# Side-chain substitutions in a minibinder against a DUF7684 protein

Target, a DUF7684 domain-containing protein from Bacteroidota: MKSIGTYQSRQVFWFDYQQFDLNQLPKKDWLCLATSDIDPNDQKYERFVRHSIETGILEFKGHGKFGEKLHDIFDEIMTQMEVVENHQPVSVMTTWHNDESLADTFWQCFFATCLPETADLDNISIICTDLTGANSSYELKLILERFEDGWIPD

Starting design, a 90-residue minibinder: QDLLDRLEEFFKEFFGPSGDPPEQRFLSQFARQFPLLLEAHPKVGTPKALKRFVDSFKKFAENHGDFDFSDVSDEDFDDLLDLLKEYLDQ

Here is the predicted structure of the unmutated complex.
């Protein structure tokens, strides 16, 4: 995964959804900002969600035109894993952000999260991705630099 | 600590004395993230930054499927904003 930077003690990485190398994802203490302007109801997204749950994702923020659907499918898979497949329960906080700029949702990854009490706030990884295969890593890097200068998204 | 106690009193009317785990976790995270906001925005007395912080948690509460904050009015969030402003003036 490509490093975007570190801000507020959280390390930010870009996950290349076209390459789709799930072994690059963190194995604990991470949250995800996922953007999709395409319908995510497919097997590829299901594999992403299942892997995320198995590797200790703490929070998922669905963004873009299909942000709510990203959220809903995540919750459905989590429920299916627990209820039908007898997976141990997981506590993943999920939210949706359809009508927000990328900068707004990204800002919330630092200041509006709901992590478990056991989370080490000083060692959180933020994984950003776009299901269309678009690469927003440079845009996010510029936004992060503005956050460092005290900018508040509109 | 003092801010956490005041936040607990503010939210007690909506969640009861101890609240359910998701609501209690939300409250704890709100209190834990406020110092981070202050560090990132040293002049949080700027109305925009503080209002954005409160609005973001209001949106989190509204866009989360596990519990319902519909009993929390816009006036209640305005009162929360006033509480945070008062804390900053100390």
């Amino acid at each position: 995964m490509k490093s975007i930077g570190t801000y507020q003690s959280r390390q930010v990485f870009w996950f290349d959804y076209q390459q789709f190398d799930l072994n690059q994802l963190p194995k604990k203490d991470w949250l995800c900002l996922a953007t999709s302007d395409i319908d995510p109801n497919d097997q590829k997204y299901e594999r992403f969600v299942r892997h995320s749950i198995e590797t200790g994702i703490l929070e998922f923020k669905g963004h873009g035109k299909f942000g709510e659907k990203l959220h809903d499918i995540f919750d459905e898979i989590m429920t299916q894993m627990e209820v039908v497949e007898n997976h141990q329960p997981v506590s993943v906080m999920t939210t949706w952000h359809n009508d927000e700029s990328l900068a707004d949702t990204f800002w919330q990854c630092f200041f509006a999260t709901c992590l478990p009490e056991t989370a080490d706030l000083d060692n959180i990884s933020i994984i950003c991705t776009d299901l269309t295969g678009a690469n927003s890593s440079y845009e996010l890097k510029l936004i992060l630099e503005r956050f460092e200068d005290g900018w508040i998204p509109d | 600590q003092d801010l956490l106690d005041r936040l607990e009193e503010f939210f007690k009317e909506f969640f009861g004395p101890s609240g359910d785990p998701p609501e209690q976790r939300f409250l704890s995270q709100f209190a834990r993230q406020f110092p981070l906001l202050l560090e990132a925005h040293p002049k949080v007395g700027t109305p925009k930054a503080l209002k954005r912080f409160v609005d973001s948690f209001k949106k989190f509460a509204e866009n989360h499927g596990d519990f319902d904050f519909s009993d929390v009015s816009d006036e209640d969030f305005d009162d929360l904003l006033d509480l945070l402003k008062e804390y900053l003036d100390q």

The site spans a target helix bearing Asp104, Trp107 and Phe111, the following loop, a strand from Met93 to Trp96, and the tail around Ile152. The binder meets it with helices 2 and 3 and adjoining loops. All structures and binding changes here come from computation, with no laboratory measurement.

## The aromatic patch and the tail

Round 1 changes binder leucine 37 to tryptophan, phenylalanine 53 to isoleucine and histidine 64 to methionine. Leu37 rests on target Trp107 and Phe111, which Phe53 grazes, while His64 contacts target Met93 and hydrogen-bonds to the Thr94 backbone. The variant ranks far worse than the start and cannot be placed reliably. Crowding at position 37 is one possible cause.

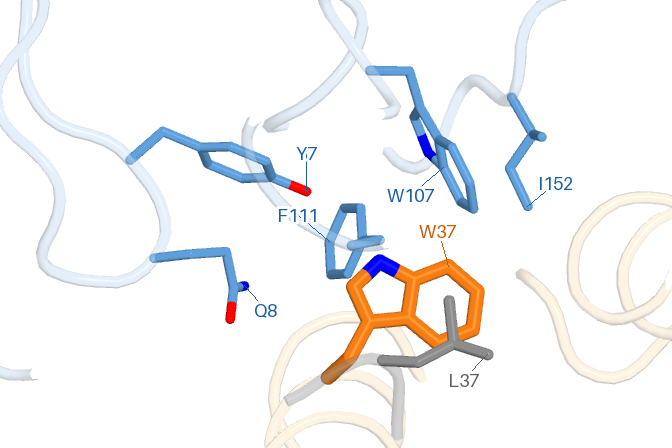
Leucine 37 to tryptophan near target Trp107 and Phe111, with the old side chain gray, the new one orange and target residues blue. Here and below, any dashes link polar atoms that lie close in one sampled model; the text follows the consensus of the predictions, so the two can differ.

Round 2 changes only leucine 36 to tryptophan, where the leucine brushes target Gln8 and Phe111. This is predicted to weaken binding greatly. No dependable complex emerges, suggesting too little room for an indole ring.

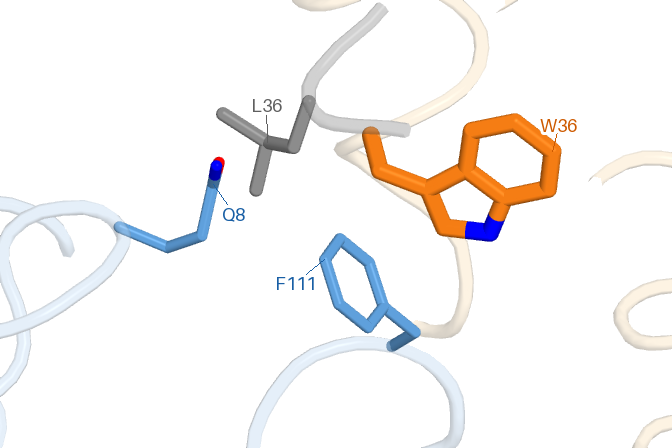
Leucine 36 to tryptophan beside target Gln8 and Phe111.

Round 3 combines leucine 37 to proline, phenylalanine 57 to leucine and lysine 59 to glutamate. Leu37 and Phe57 both contact target Phe111, and Lys59 forms salt bridges with target Glu100 and Asp104. Predicted binding diminishes sharply, leaving the placement uncertain. Proline may disrupt helix 2, and glutamate may repel the target's acids.

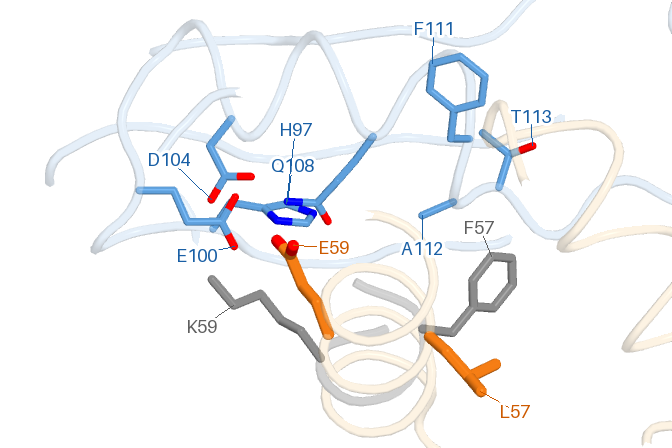
Lysine 59 to glutamate and phenylalanine 57 to leucine, overlaid on the earlier pose, near target Glu100, Asp104 and Phe111.

Round 4 takes arginine 32 to asparagine, lysine 48 to phenylalanine and arginine 52 to alanine. Arg32 lies against target Leu121, while Lys48 and Arg52 pair with target Asp154 and Asp104, respectively. The design ranks much worse, with no trustworthy binding mode. Losing these salt bridges plausibly contributes.

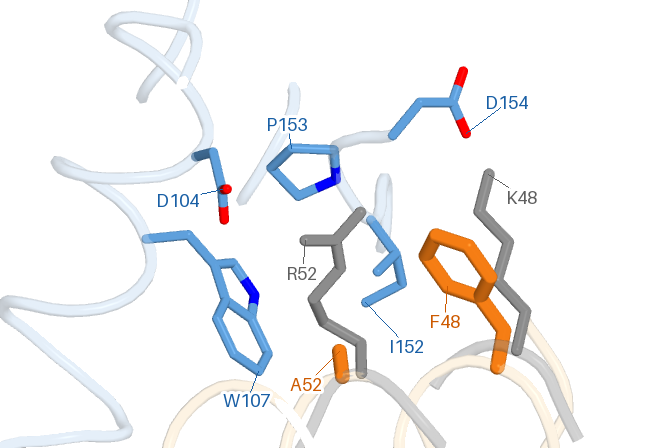
Arginine 52 to alanine and lysine 48 to phenylalanine, overlaid on the earlier pose, near target Asp104, Ile152 and Asp154.

Round 5 converts histidine 41 to leucine in a binder loop touching target Gly150 and Ile152. The substitution is predicted to diminish binding. Its geometry is unresolved, but a flat, polar ring may suit this spot better than a branched hydrocarbon.

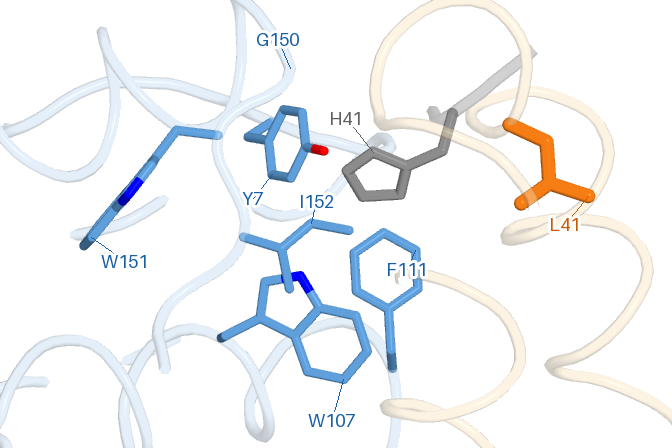
Histidine 41 to leucine near target Trp107, Gly150 and Ile152.

## The strand and the flanking surfaces

Round 6 substitutes histidine 64 to glutamine, at the contact with target Met93 and Thr94. This is predicted to strengthen binding, and the variant becomes the working design. Gln64 only skims the strand, while binder Ser28 gains a hydrogen bond to target Glu117. The local contacts do not explain the improvement.

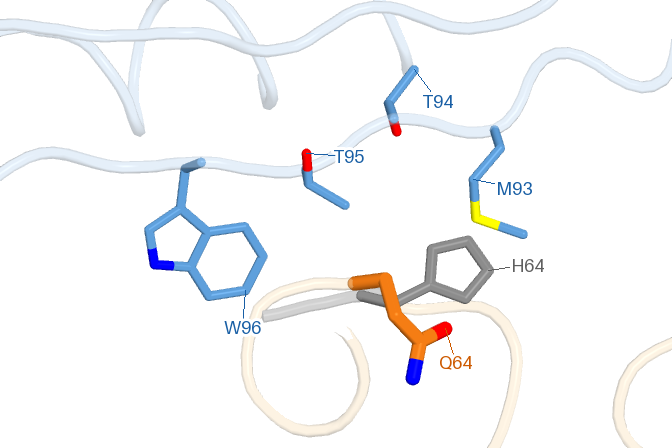
Histidine 64 to glutamine alongside target Met93, Thr94, Thr95 and Trp96.

Round 7 brings lysine 48 to serine, serine 56 to asparagine and glutamate 62 to aspartate. Lys48 holds target Ile152 and Asp154, Ser56 meets target Gln108, and Glu62 grazes target Trp96. The result ranks far below the working design and docks unreliably. A shortened reach at 48 or extra bulk at 56 could be responsible.

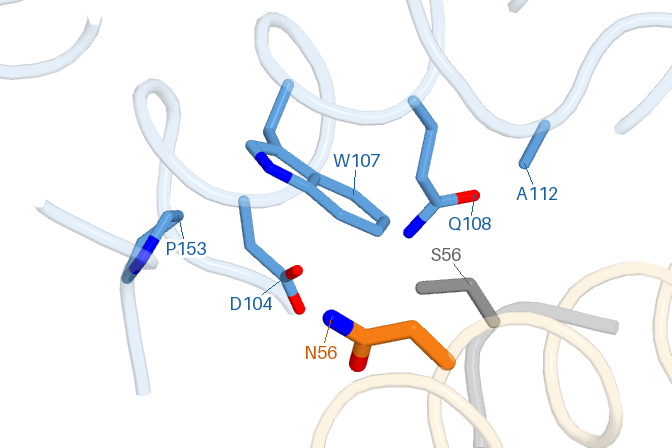
Serine 56 to asparagine near target Trp107, Gln108 and Ala112.

Round 8 changes arginine 25 to tryptophan, glutamine 33 to tyrosine and alanine 49 to methionine. Arg25 hydrogen-bonds to target Ser91, Gln33 bonds to the backbone of target Ala112 and Thr113, and Ala49 lightly contacts target Ile152. The set is predicted to weaken binding substantially. Tyr33 bonds to target Arg10 and Thr113, and Met49 meets Ile152, but Trp25 keeps only its contact with target Cys114. These gains apparently cannot offset the lost hydrogen bonds, including a backbone link from binder Asn63 to target Trp96.

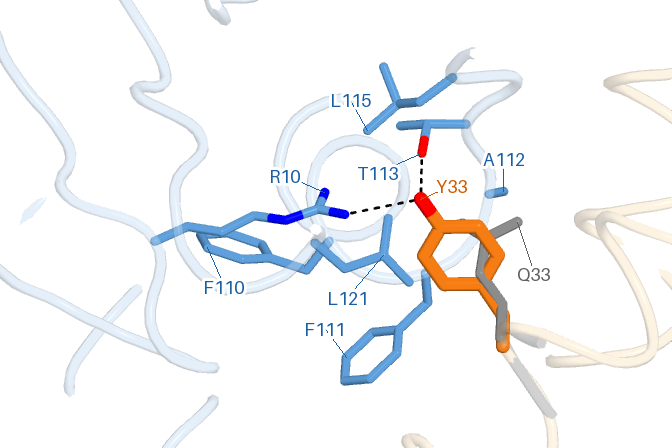
Glutamine 33 to tyrosine among target Arg10, Phe111, Thr113 and Leu121.

Round 9 joins serine 56 to tryptophan, lysine 59 to leucine and glutamine 64 to isoleucine. The original residues face target Gln108, the Glu100 and Asp104 pair, and the strand, respectively. Predicted binding falls steeply, and no reliable arrangement is found. Tryptophan may overfill position 56, though its effect is not isolated.

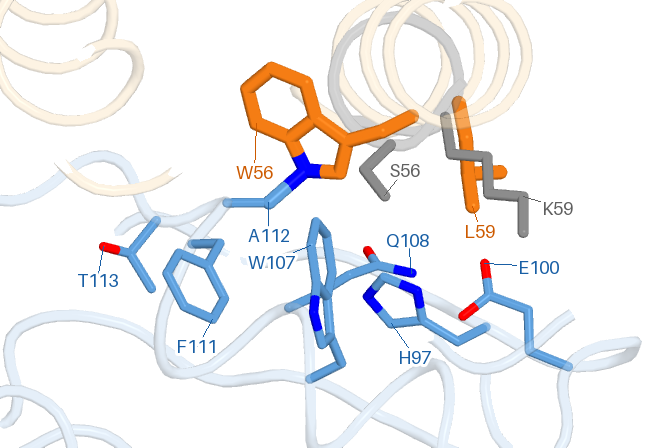
Lysine 59 to leucine and serine 56 to tryptophan near target Glu100, Trp107 and Gln108.

Round 10 makes leucine 37 to threonine, phenylalanine 60 to lysine and asparagine 63 to threonine. Leu37 covers target Trp107 and Phe111, Phe60 nestles against target Met93, Thr95 and Cys114, and Asn63 hydrogen-bonds to the target Trp96 backbone. The variant ranks much worse, its position indeterminate. Polar groups may be costly at these largely nonpolar contacts.

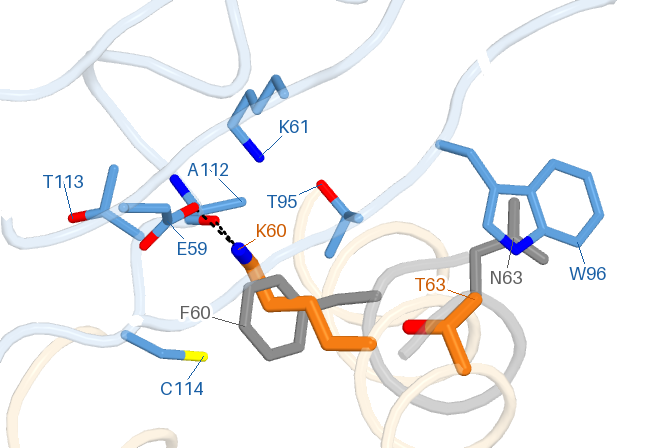
Phenylalanine 60 to lysine and asparagine 63 to threonine near target Thr95, Trp96 and Cys114.

## The central helix and its adjoining loop

Round 11 shortens glutamine 29 to asparagine, glutamine 33 to asparagine and leucine 37 to valine. The glutamines bond to backbone in the target loop from Ala112 to Leu115, and Leu37 sits on the aromatic patch. Together they are predicted to boost binding and are carried forward. Asn29 retains the bond to target Leu115, Asn33 bonds to the target Phe111 backbone, and Val37 keeps the aromatic contacts. Binder His41 gains a hydrogen bond to target Trp107. Shorter side chains of similar chemistry may let helix 2 settle more snugly.

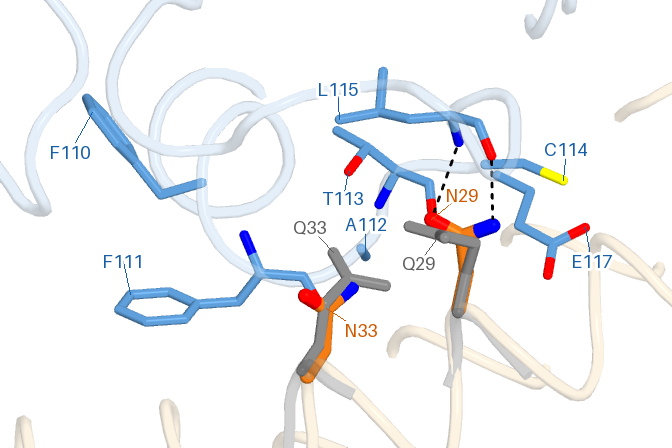
Glutamine 33 to asparagine and glutamine 29 to asparagine beside target Phe111, Thr113 and Leu115.

Round 12 introduces arginine 52 to tyrosine, serine 56 to isoleucine and lysine 59 to asparagine. Arg52 and Lys59 both pair with target Asp104, and Ser56 skims target Trp107, Gln108 and Ala112. A large loss of binding is predicted, without a credible docked structure. Asp104 loses both partners, which may add to crowding at 56.

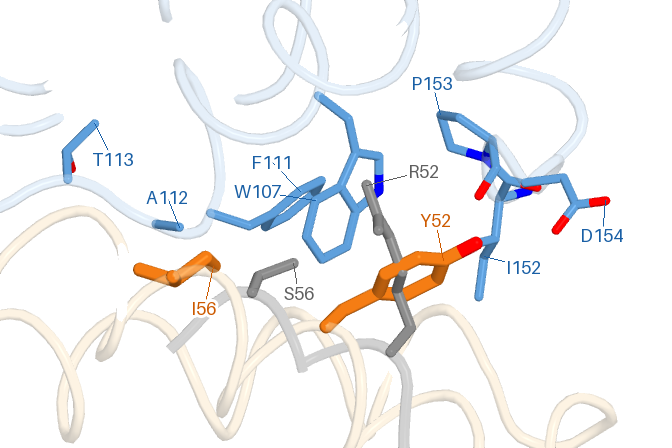
Arginine 52 to tyrosine and serine 56 to isoleucine, overlaid on the earlier pose, near target Trp107, Ala112 and Ile152.

Round 13 reduces phenylalanine 60 to valine, at the contact with target Met93, Thr95 and Cys114. Predicted binding is essentially unchanged, and the working design keeps phenylalanine. Val60 makes only glancing contact, while binder Arg32 gains bonds to the backbone of target Glu117 and Ala119, perhaps compensating.

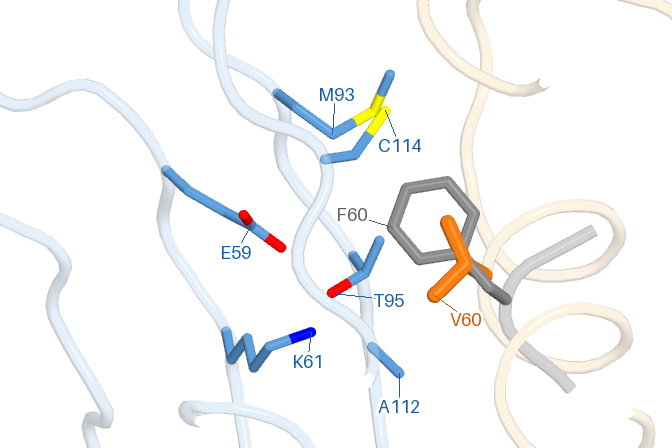
Phenylalanine 60 to valine near target Met93, Thr95 and Cys114.

Round 14 extends serine 56 to glutamine, where the serine lightly touches target Trp107, Gln108 and Ala112. It ranks far worse. Gln56 presses against these residues and even hydrogen-bonds to Gln108, so the contact gains do not explain the result. Every larger residue tried here accompanies a decline, suggesting limited space.

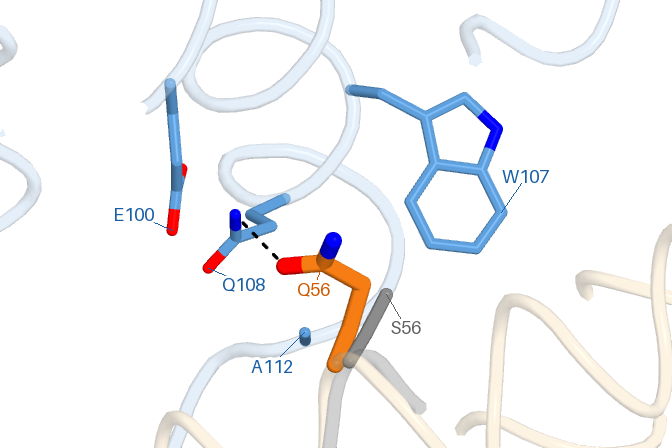
Serine 56 to glutamine against target Trp107, Gln108 and Ala112.

## Charged positions along binder helix 3

Round 15 switches glutamate 62 to arginine, at a residue that just reaches target Trp96. The substitution is predicted to strengthen binding and joins the working design. Arg62 remains peripheral, while binder Arg32 gains a bond to the target Ala119 backbone. Local contacts offer no explanation, though longer-range attraction to the acidic target is possible.

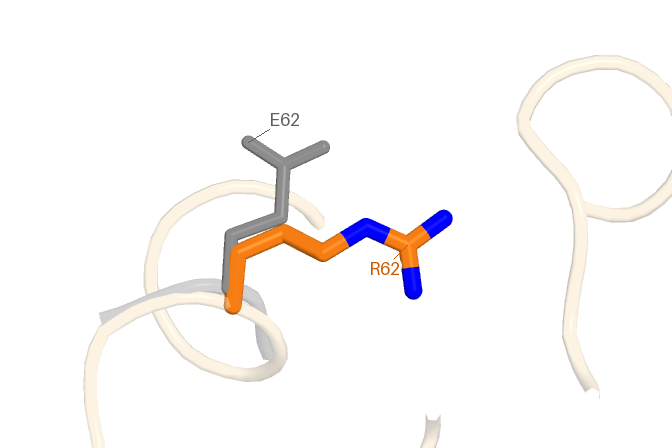
Glutamate 62 to arginine, with no target residue close enough to draw.

Round 16 combines arginine 52 to lysine, lysine 59 to threonine and aspartate 66 to glutamine. Arg52 and Lys59 share target Asp104, and Asp66 touches target Met93. The variant ranks better and is retained. Lys52 preserves the salt bridge and lies against target Trp107, Ile152 and Pro153, while Thr59 makes little contact. Gln66 adds a hydrogen bond to the target Val92 backbone. One cationic partner for Asp104 seems sufficient, although no substitution can be credited alone.

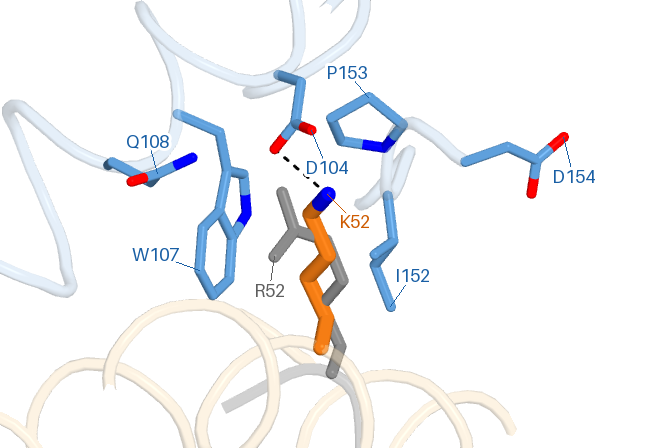
Arginine 52 to lysine near target Asp104, Trp107 and Ile152.

## The assembled interface

The best design carries the substitutions from rounds 6, 11, 15 and 16 and ranks far better than the start, with a confidently predicted interface.

Final sequence: QDLLDRLEEFFKEFFGPSGDPPEQRFLSNFARNFPLVLEAHPKVGTPKALKKFVDSFKTFARNQGQFDFSDVSDEDFDDLLDLLKEYLDQ

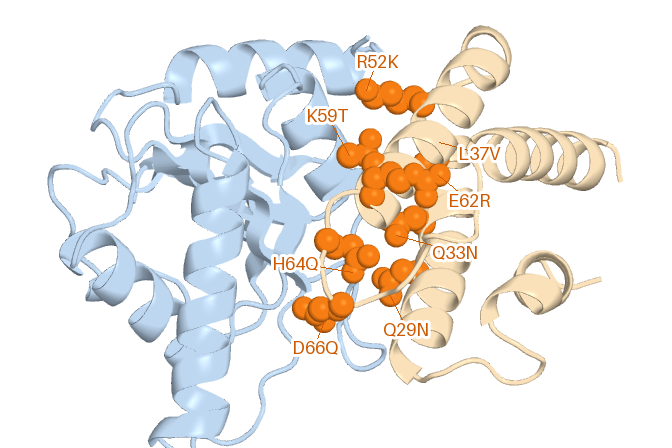
The final complex, with the target pale blue, the binder pale orange and side chains differing from the start as orange spheres.

The predictions favor modest nonpolar side chains at binder positions 36 and 37 over target Phe111, with histidine at 41 beside target Trp107 and Ile152. Short amides at 29 and 33, flanked by arginines at 25 and 32, engage the target loop's backbone. Lysines at 48 and 52 pair with target Asp154 and Asp104, while 59 need not be charged.

Near the target strand, the favored binder has Asn63 and Gln66 bonding to backbone, glutamine at 64, arginine at 62 and a nonpolar residue at 60, where valine does about as well as phenylalanine. The clearest things to avoid are tryptophan at 36, leucine at 41 and enlarging Ser56. Removing the positive charge at 48 or 52 also looks unfavorable, though that evidence comes only from combined substitutions.